# Side-chain preferences of a nanobody against an anti-sigma factor antagonist

The nanobody covers a largely helical surface of an anti-sigma factor antagonist from *Sphaerisporangium*, where the helices and adjoining loops present a mixture of hydrophobic, polar and charged groups. All structures and effects on binding described here are computed, not measured, and rest on a prediction model's assessment of the interface.

Target sequence: MGHSLHRPAEKLLGGKGCTSMPASQHGPHVEIRVERLEHCTVLRVLGELDFQGTPMFYAHIDGAWASDQGGPRLVIDLHEMRFCDSAGLGALVYAFNQVTSAKGRLLLAAVPVHLRRRMRISGLERHLESRETVEQAVNELCEP

Starting nanobody: EVQLVESGGGLVQAGGSLRLSCVASGITLSDNILAWYRQPPGNERDWVATIFGDLSFYADSVKGRFTVSRDNAKNTLYLQMNSLEPEDTATYYCWDENYDIWGQGTLVTVSS

Structure prediction before any mutation:
Amino acid sequence: MGHSLHRPAEKLLGGKGCTSMPASQHGPHVEIRVERLEHCTVLRVLGELDFQGTPMFYAHIDGAWASDQGGPRLVIDLHEMRFCDSAGLGALVYAFNQVTSAKGRLLLAAVPVHLRRRMRISGLERHLESRETVEQAVNELCEP
Amino acid sequence: EVQLVESGGGLVQAGGSLRLSCVASGITLSDNILAWYRQPPGNERDWVATIFGDLSFYADSVKGRFTVSRDNAKNTLYLQMNSLEPEDTATYYCWDENYDIWGQGTLVTVSS
């Protein structure tokens, strides 16, 4: 069927191209953990950032920053993210927009290689800045 | 089936303008990450612009001269190209990240 593979709240990402990914059977398989440090926030994504999980991610992004100075500083830690589809990549773009619109800065940490490749192909890599580890991102962004 | 078709290319003098179109069939573009690329003669494809929702991103070489946009009612992606330079000569392709599909390309030639 000619439905968008990434649009309906379909249990799979809309067909054959998506069947190589784990299927979600009963809602989102994502957990978002928030750690608020003195000068920044670290948002850790665990599990699958996909069509079903991105609403939870959006909710945490909308609630994650309360900065009194210089806009929000946000690190998104991806080292325990096991899967990210196009909805997930779109969610990272959303986070970037929200942070930069508030005059803040966003760093991704531990981006999986195949997501980094998709970021490069879509022209997003230069905007979604990343560091190899959470420690590197935190040292850069969250220190006074 | 699923298809992206570019149009609007042609020959234009330096300083001129063109608007490229990319019409999708078999898919809906409205929530997708969409991009324009270009391939200059004898060179690799270079990223030009990306649109997602209301957000747009541009390569430094085209920022301020090119505008990417989308018309959801027409299921069409656009690239408005102003102040064209000979270095903009290329085959322009649209790309849908969600489906990982490309159009066939449309040739833009900018003469000095």

Numbering runs sequentially along each chain and follows no antibody scheme. Residues belong to the nanobody unless marked as the target's. Each mutant is made from, and compared with, the best design so far, called the current lead.

## 1. G26N/W95I

G26N/W95I sharply decreases predicted affinity. In CDR3, W95 rests against target I121 and S122, whereas G26 in CDR1 has no stable contact. The mutant cannot be placed reliably on the target. Loss of the broad indole ring is the likelier cause, although the edits are not separated.

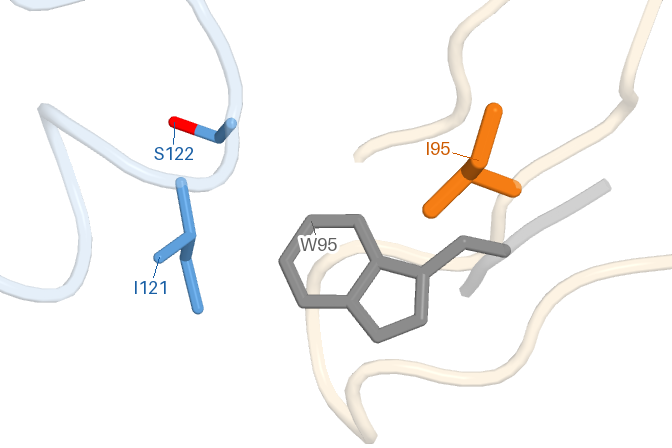
W95I beside target I121 and S122, with the old side chain gray, the new one orange and target residues blue. In every panel, a dashed line is a polar contact in that particular model; the text counts only contacts that most of the models share.

## 2. S30N/L55Q

Predicted affinity decreases with S30N/L55Q. CDR1 position 30 makes no lasting contact in either form. In CDR2, L55 packs against target N97, and glutamine substitutes a hydrogen bond as the pose shifts. That bond may not repay the cost of shedding water and losing nonpolar packing.

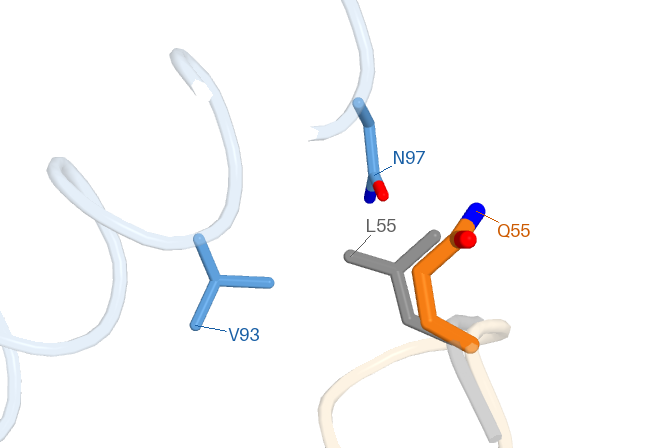
L55Q with target V93 and N97.

## 3. L55S/N98H

L55S/N98H also lowers predicted affinity. In a shifted pose, S55 hydrogen-bonds to target N97, while H98 in CDR3 retains the contact with target S86 and adds target K16. The resemblance to mutant 2 suggests that polar residues suit position 55 poorly, though neither mutant isolates this.

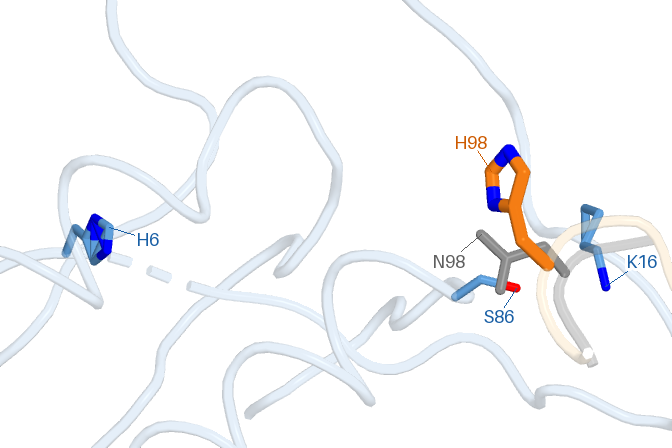
N98H with target H6, K16 and S86.

## 4. T28L/Y99L

With T28L/Y99L, predicted affinity is essentially unchanged. Neither CDR1 position 28 nor CDR3 position 99 engages the target steadily before or after, so the leucines probably find nothing to bury themselves against.

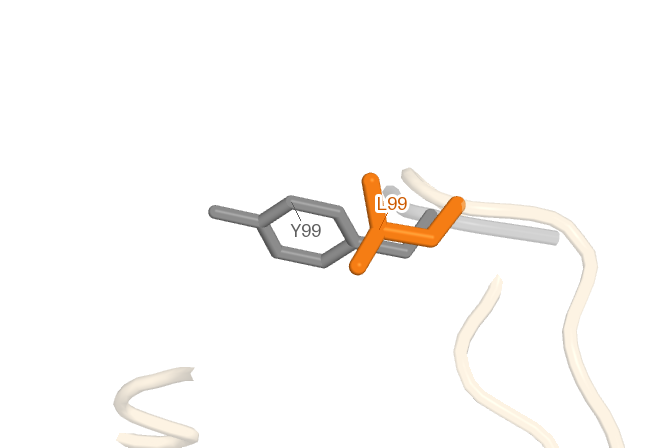
Y99L, with the old binder superimposed on the new pose.

## 5. I27H

I27H leaves predicted affinity about level. The pose moves, but neither side chain at this CDR1 position holds a target contact. The starting design remains the current lead.

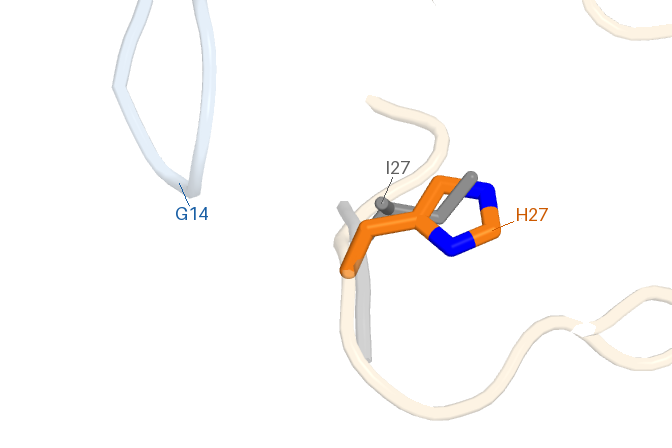
I27H near target G14, with the old binder superimposed on the new pose.

## 6. G53R

G53R increases predicted affinity, and this mutant becomes the current lead. Glycine at this CDR2 position has no regular partner, whereas the long arginine just reaches target Y58. The pose also adjusts: framework W47 hydrogen-bonds to the backbone of target S122, and E97 in CDR3 meets target L89. The gain may owe something to this reseating as well as to the light new contact.

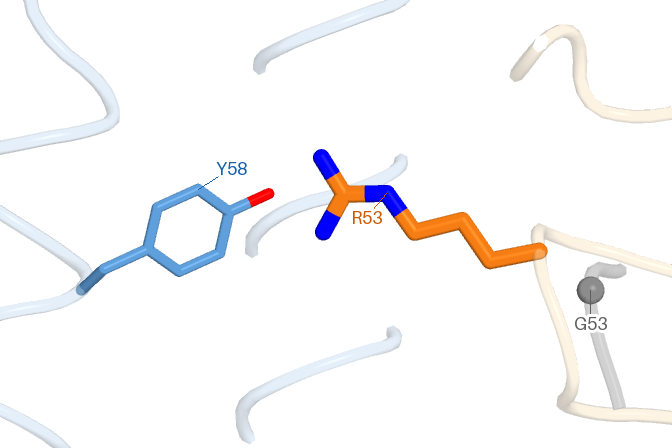
G53R with target Y58.

## 7. R53K/E97A

For R53K/E97A, predicted affinity decreases. Lysine loses the touch on target Y58. E97 hydrogen-bonds to target S86, lies against target L89 and forms a salt bridge with target R118; alanine offers only a backbone hydrogen bond to that serine. The missing charge pair is a plausible cause, but either edit could contribute.

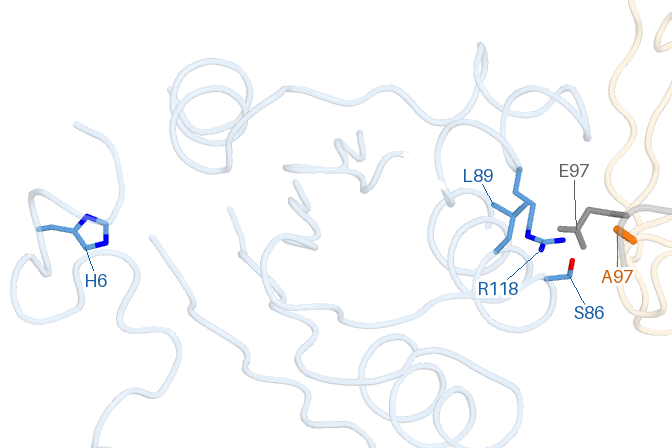
E97A with target H6, S86, L89 and R118.

## 8. T28I/S30Q

T28I/S30Q makes no appreciable difference to predicted affinity. Despite a shift in pose, both CDR1 positions stay without a persistent partner on the target.

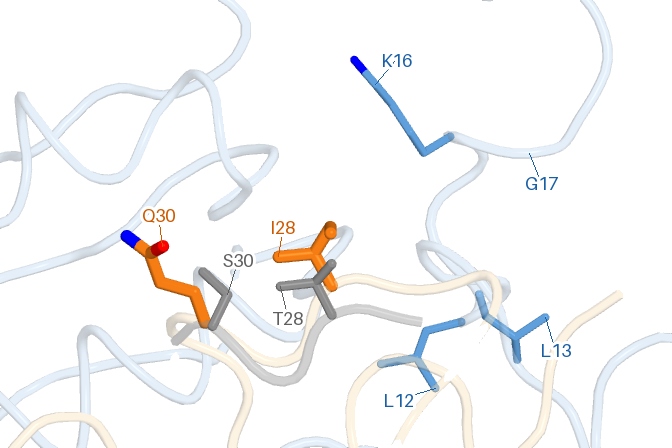
T28I/S30Q with target L12, L13, K16 and G17.

## 9. Y99A

Predicted affinity holds steady with Y99A. Neither tyrosine nor alanine contacts the target consistently, so the ring appears dispensable even though its CDR3 neighbours lie in the interface.

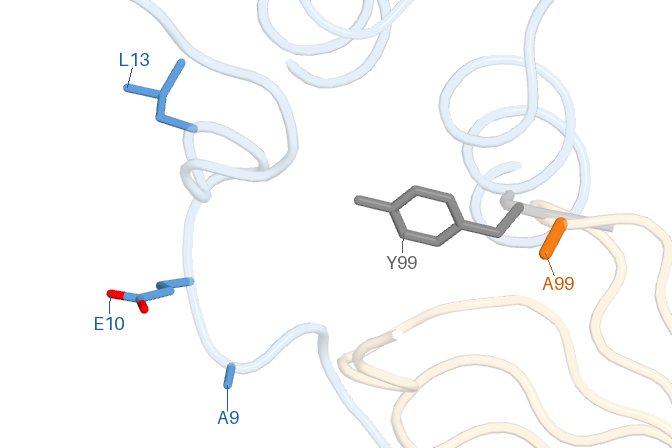
Y99A with target A9, E10 and L13.

## 10. T28A/L29R

T28A/L29R roughly matches the current lead in predicted affinity. Neither CDR1 position has a stable contact before or after. The pose shifts and E97 leaves target L89, suggesting that this packing is a minor part of the glutamate's role.

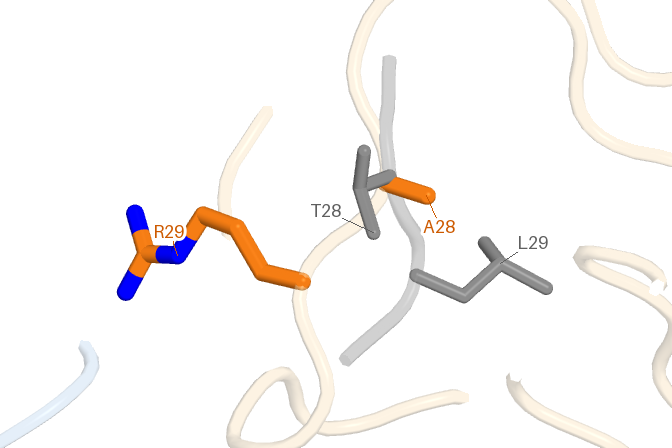
T28A/L29R, with the old binder superimposed on the new pose.

## 11. I27V/W95S

I27V/W95S brings a large decrease in predicted affinity, and the mutant has no reliable binding geometry. I27 has no steady contact to lose, but serine removes the ring that covers target I121 and S122. Together with mutant 1, this points to W95 as an anchor.

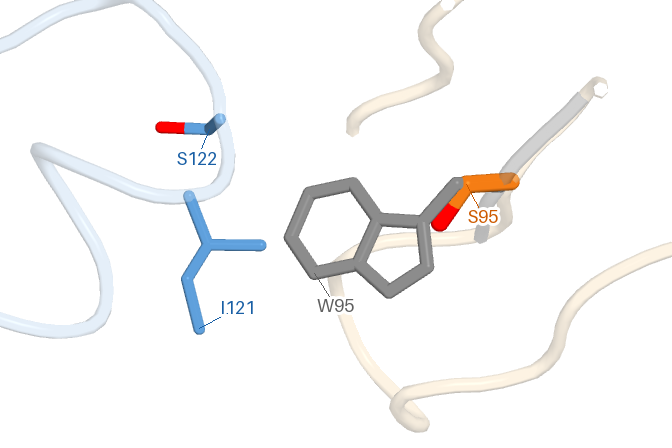
W95S with target I121 and S122, the mutant superimposed on the earlier design's pose.

## 12. E97Q

E97Q decreases predicted affinity. Glutamine resembles glutamate in shape but carries no charge. The salt bridge to target R118 and the contacts with target S86 and L89 give way, in a shifted pose, to hydrogen bonds with target S122 and the backbone of target R118. Neutral hydrogen bonds apparently cannot replace the carboxylate.

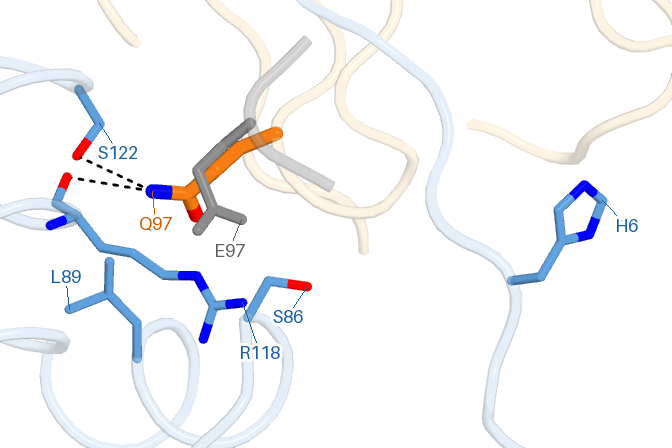
E97Q with target S86, L89, R118 and S122.

## 13. I27T/D100Q

Predicted affinity increases with I27T/D100Q, and both edits join the current lead. Position 27 remains unengaged. In CDR3, D100 has no stable contact, whereas Q100 brushes target R118. W47 meanwhile loses its hydrogen bond to the backbone of target S122. These contacts do not clearly explain the gain or assign it to either edit.

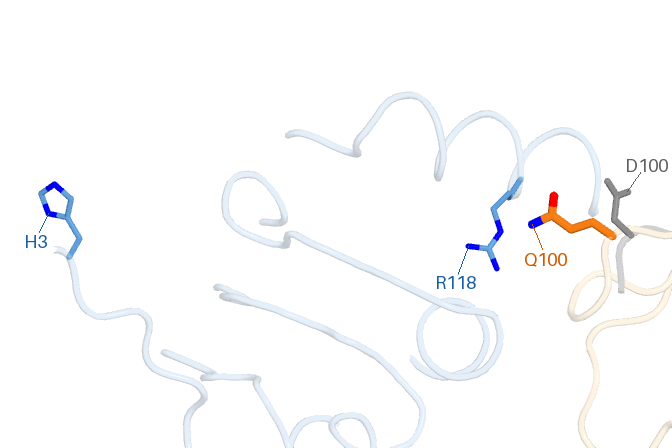
D100Q with target H3 and R118.

## 14. L55V

L55V has little effect on predicted affinity and is not retained. Valine preserves leucine's contact with target N97 and also meets target V93, so a smaller aliphatic side chain seems sufficient.

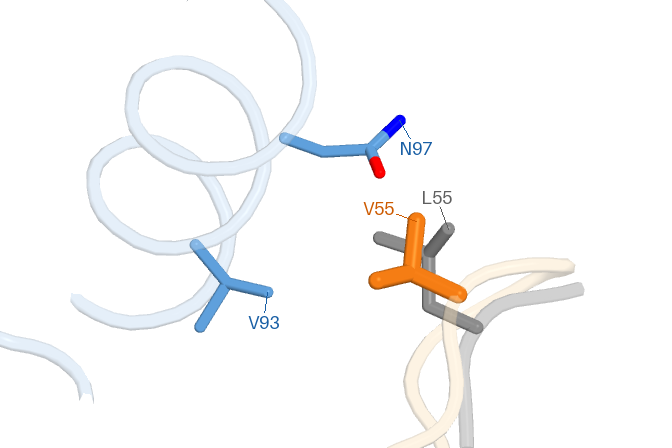
L55V with target V93 and N97.

## 15. D31N/E97D

D31N/E97D raises predicted affinity, and both edits are carried forward. CDR1 position 31, previously unengaged, now grazes target F51, S86 and A87. D97 keeps the salt bridge to target R118 and the hydrogen bond to target S86, packing against that serine instead of target L89. I33 gains a backbone hydrogen bond to target S86 and contact with target G90, while F52 leaves target V93. The shorter acid may draw CDR1 closer, but its effect cannot be separated from that of D31N.

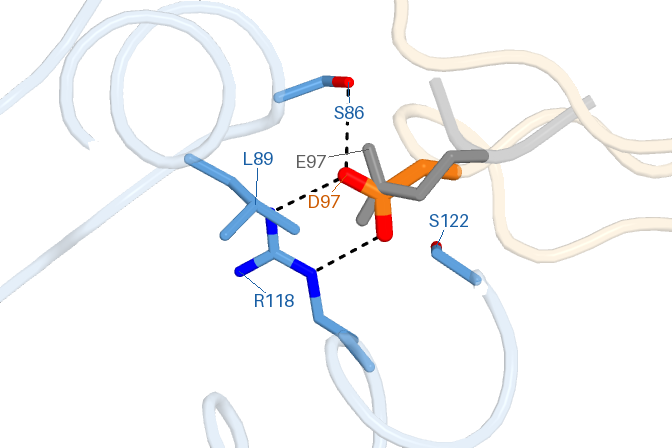
E97D with target S86, L89, R118 and S122.

## 16. D97T

With D97T, predicted affinity decreases steeply. Threonine hydrogen-bonds to target S122 and makes a backbone hydrogen bond to target S86, but cannot form the salt bridge. I33 loses its bond to target S86, Q100 leaves target R118, and framework W102 leaves target I121. The acid therefore seems to support the surrounding interface too.

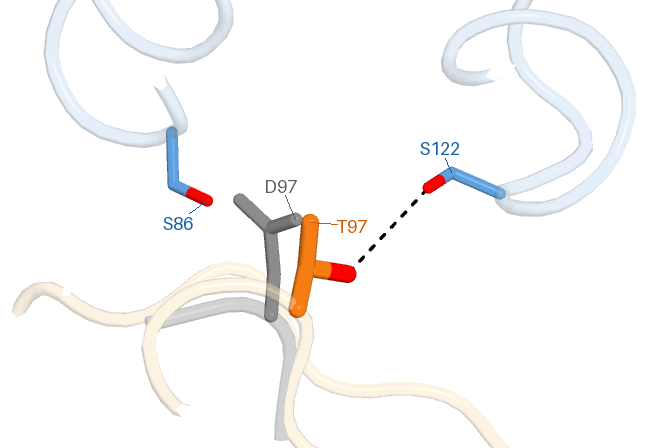
D97T with target S86 and S122, the old binder superimposed on the new pose.

## 17. F52M/F57L

F52M/F57L greatly decreases predicted affinity. In CDR2, F57 spans target V93, F96, L124 and H127, of which leucine reaches only the last. Position 52 moves from target G90 to target V93 and L124, and I33 loses contacts with target S86, G90 and L124. Aromatic rings probably fill this hydrophobic patch better, although each edit's share is unknown.

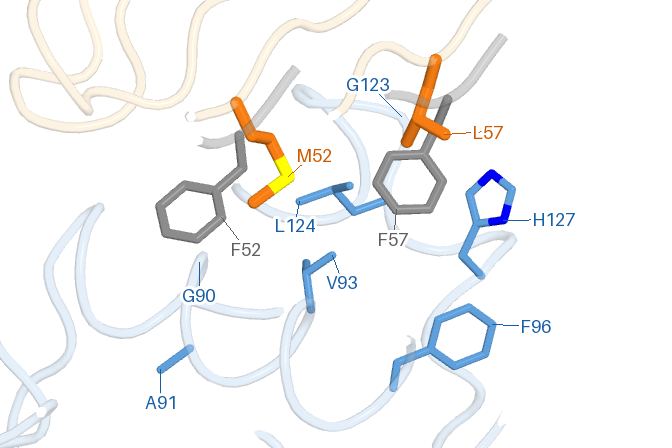
F52M/F57L with target G90, V93, F96, L124 and H127.

## 18. L55I/N98A

L55I/N98A leaves predicted affinity much the same, so the current lead stands. Isoleucine lies against target V93 and N97, as leucine does in the current lead. Alanine reduces the contact of position 98 with target S86 to a light touch, at no evident cost.

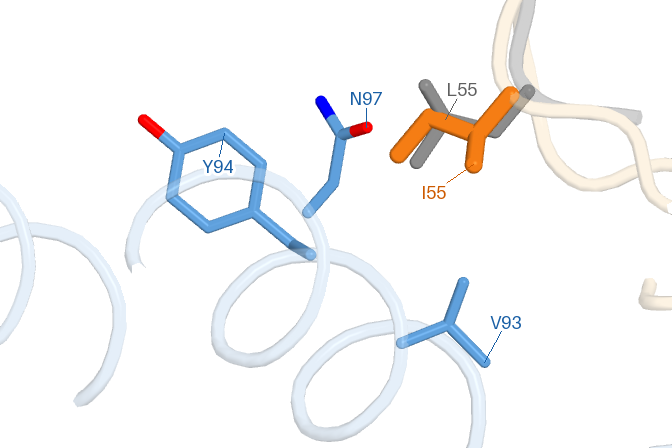
L55I with target V93, Y94 and N97.

## What the target wants from a binder

The best design overall carries I27T/D31N/G53R/E97D/D100Q. Its interface is modelled with confidence, and its predicted affinity is far above that of the starting nanobody.

Final sequence: EVQLVESGGGLVQAGGSLRLSCVASGTTLSNNILAWYRQPPGNERDWVATIFRDLSFYADSVKGRFTVSRDNAKNTLYLQMNSLEPEDTATYYCWDDNYQIWGQGTLVTVSS

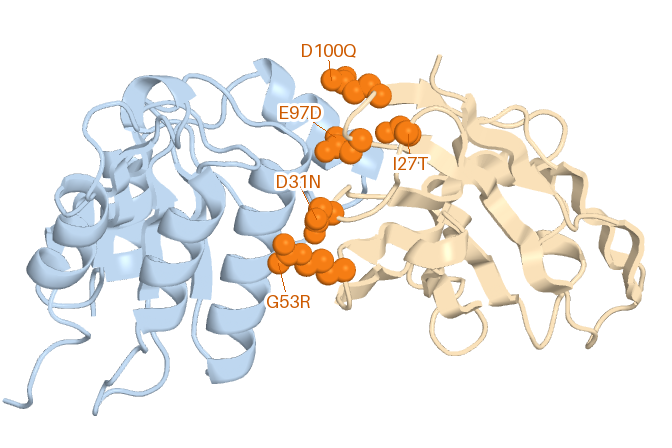
The final complex, with the target pale blue, the binder pale orange and side chains that differ from the start as orange spheres.

The predictions favor an acid at position 97, paired with target R118 and hydrogen-bonded to target S86; the best design uses aspartate, introduced together with N31. They also favor keeping the aromatic residues, on the evidence of paired edits: W95 over target I121, and F52 and F57 over the patch formed by target G90, V93, F96 and L124. I33, Y37, W47, T50 and W102 add packing or hydrogen bonds involving backbone atoms, but no mutant tests them.

Elsewhere, the predictions prefer arginine to glycine at position 53, where it hydrogen-bonds to and rests against target Y58 in the final complex. Q100 beside target R118 is favored in combination with T27, and position 55 accepts leucine, valine or isoleucine. Edits confined to positions 27–30 and 99 change little. The changes to avoid are those that accompany lower predicted affinity: a neutral residue at 97, a smaller one at 95, joint removal of the rings at 52 and 57, and probably a polar side chain at 55.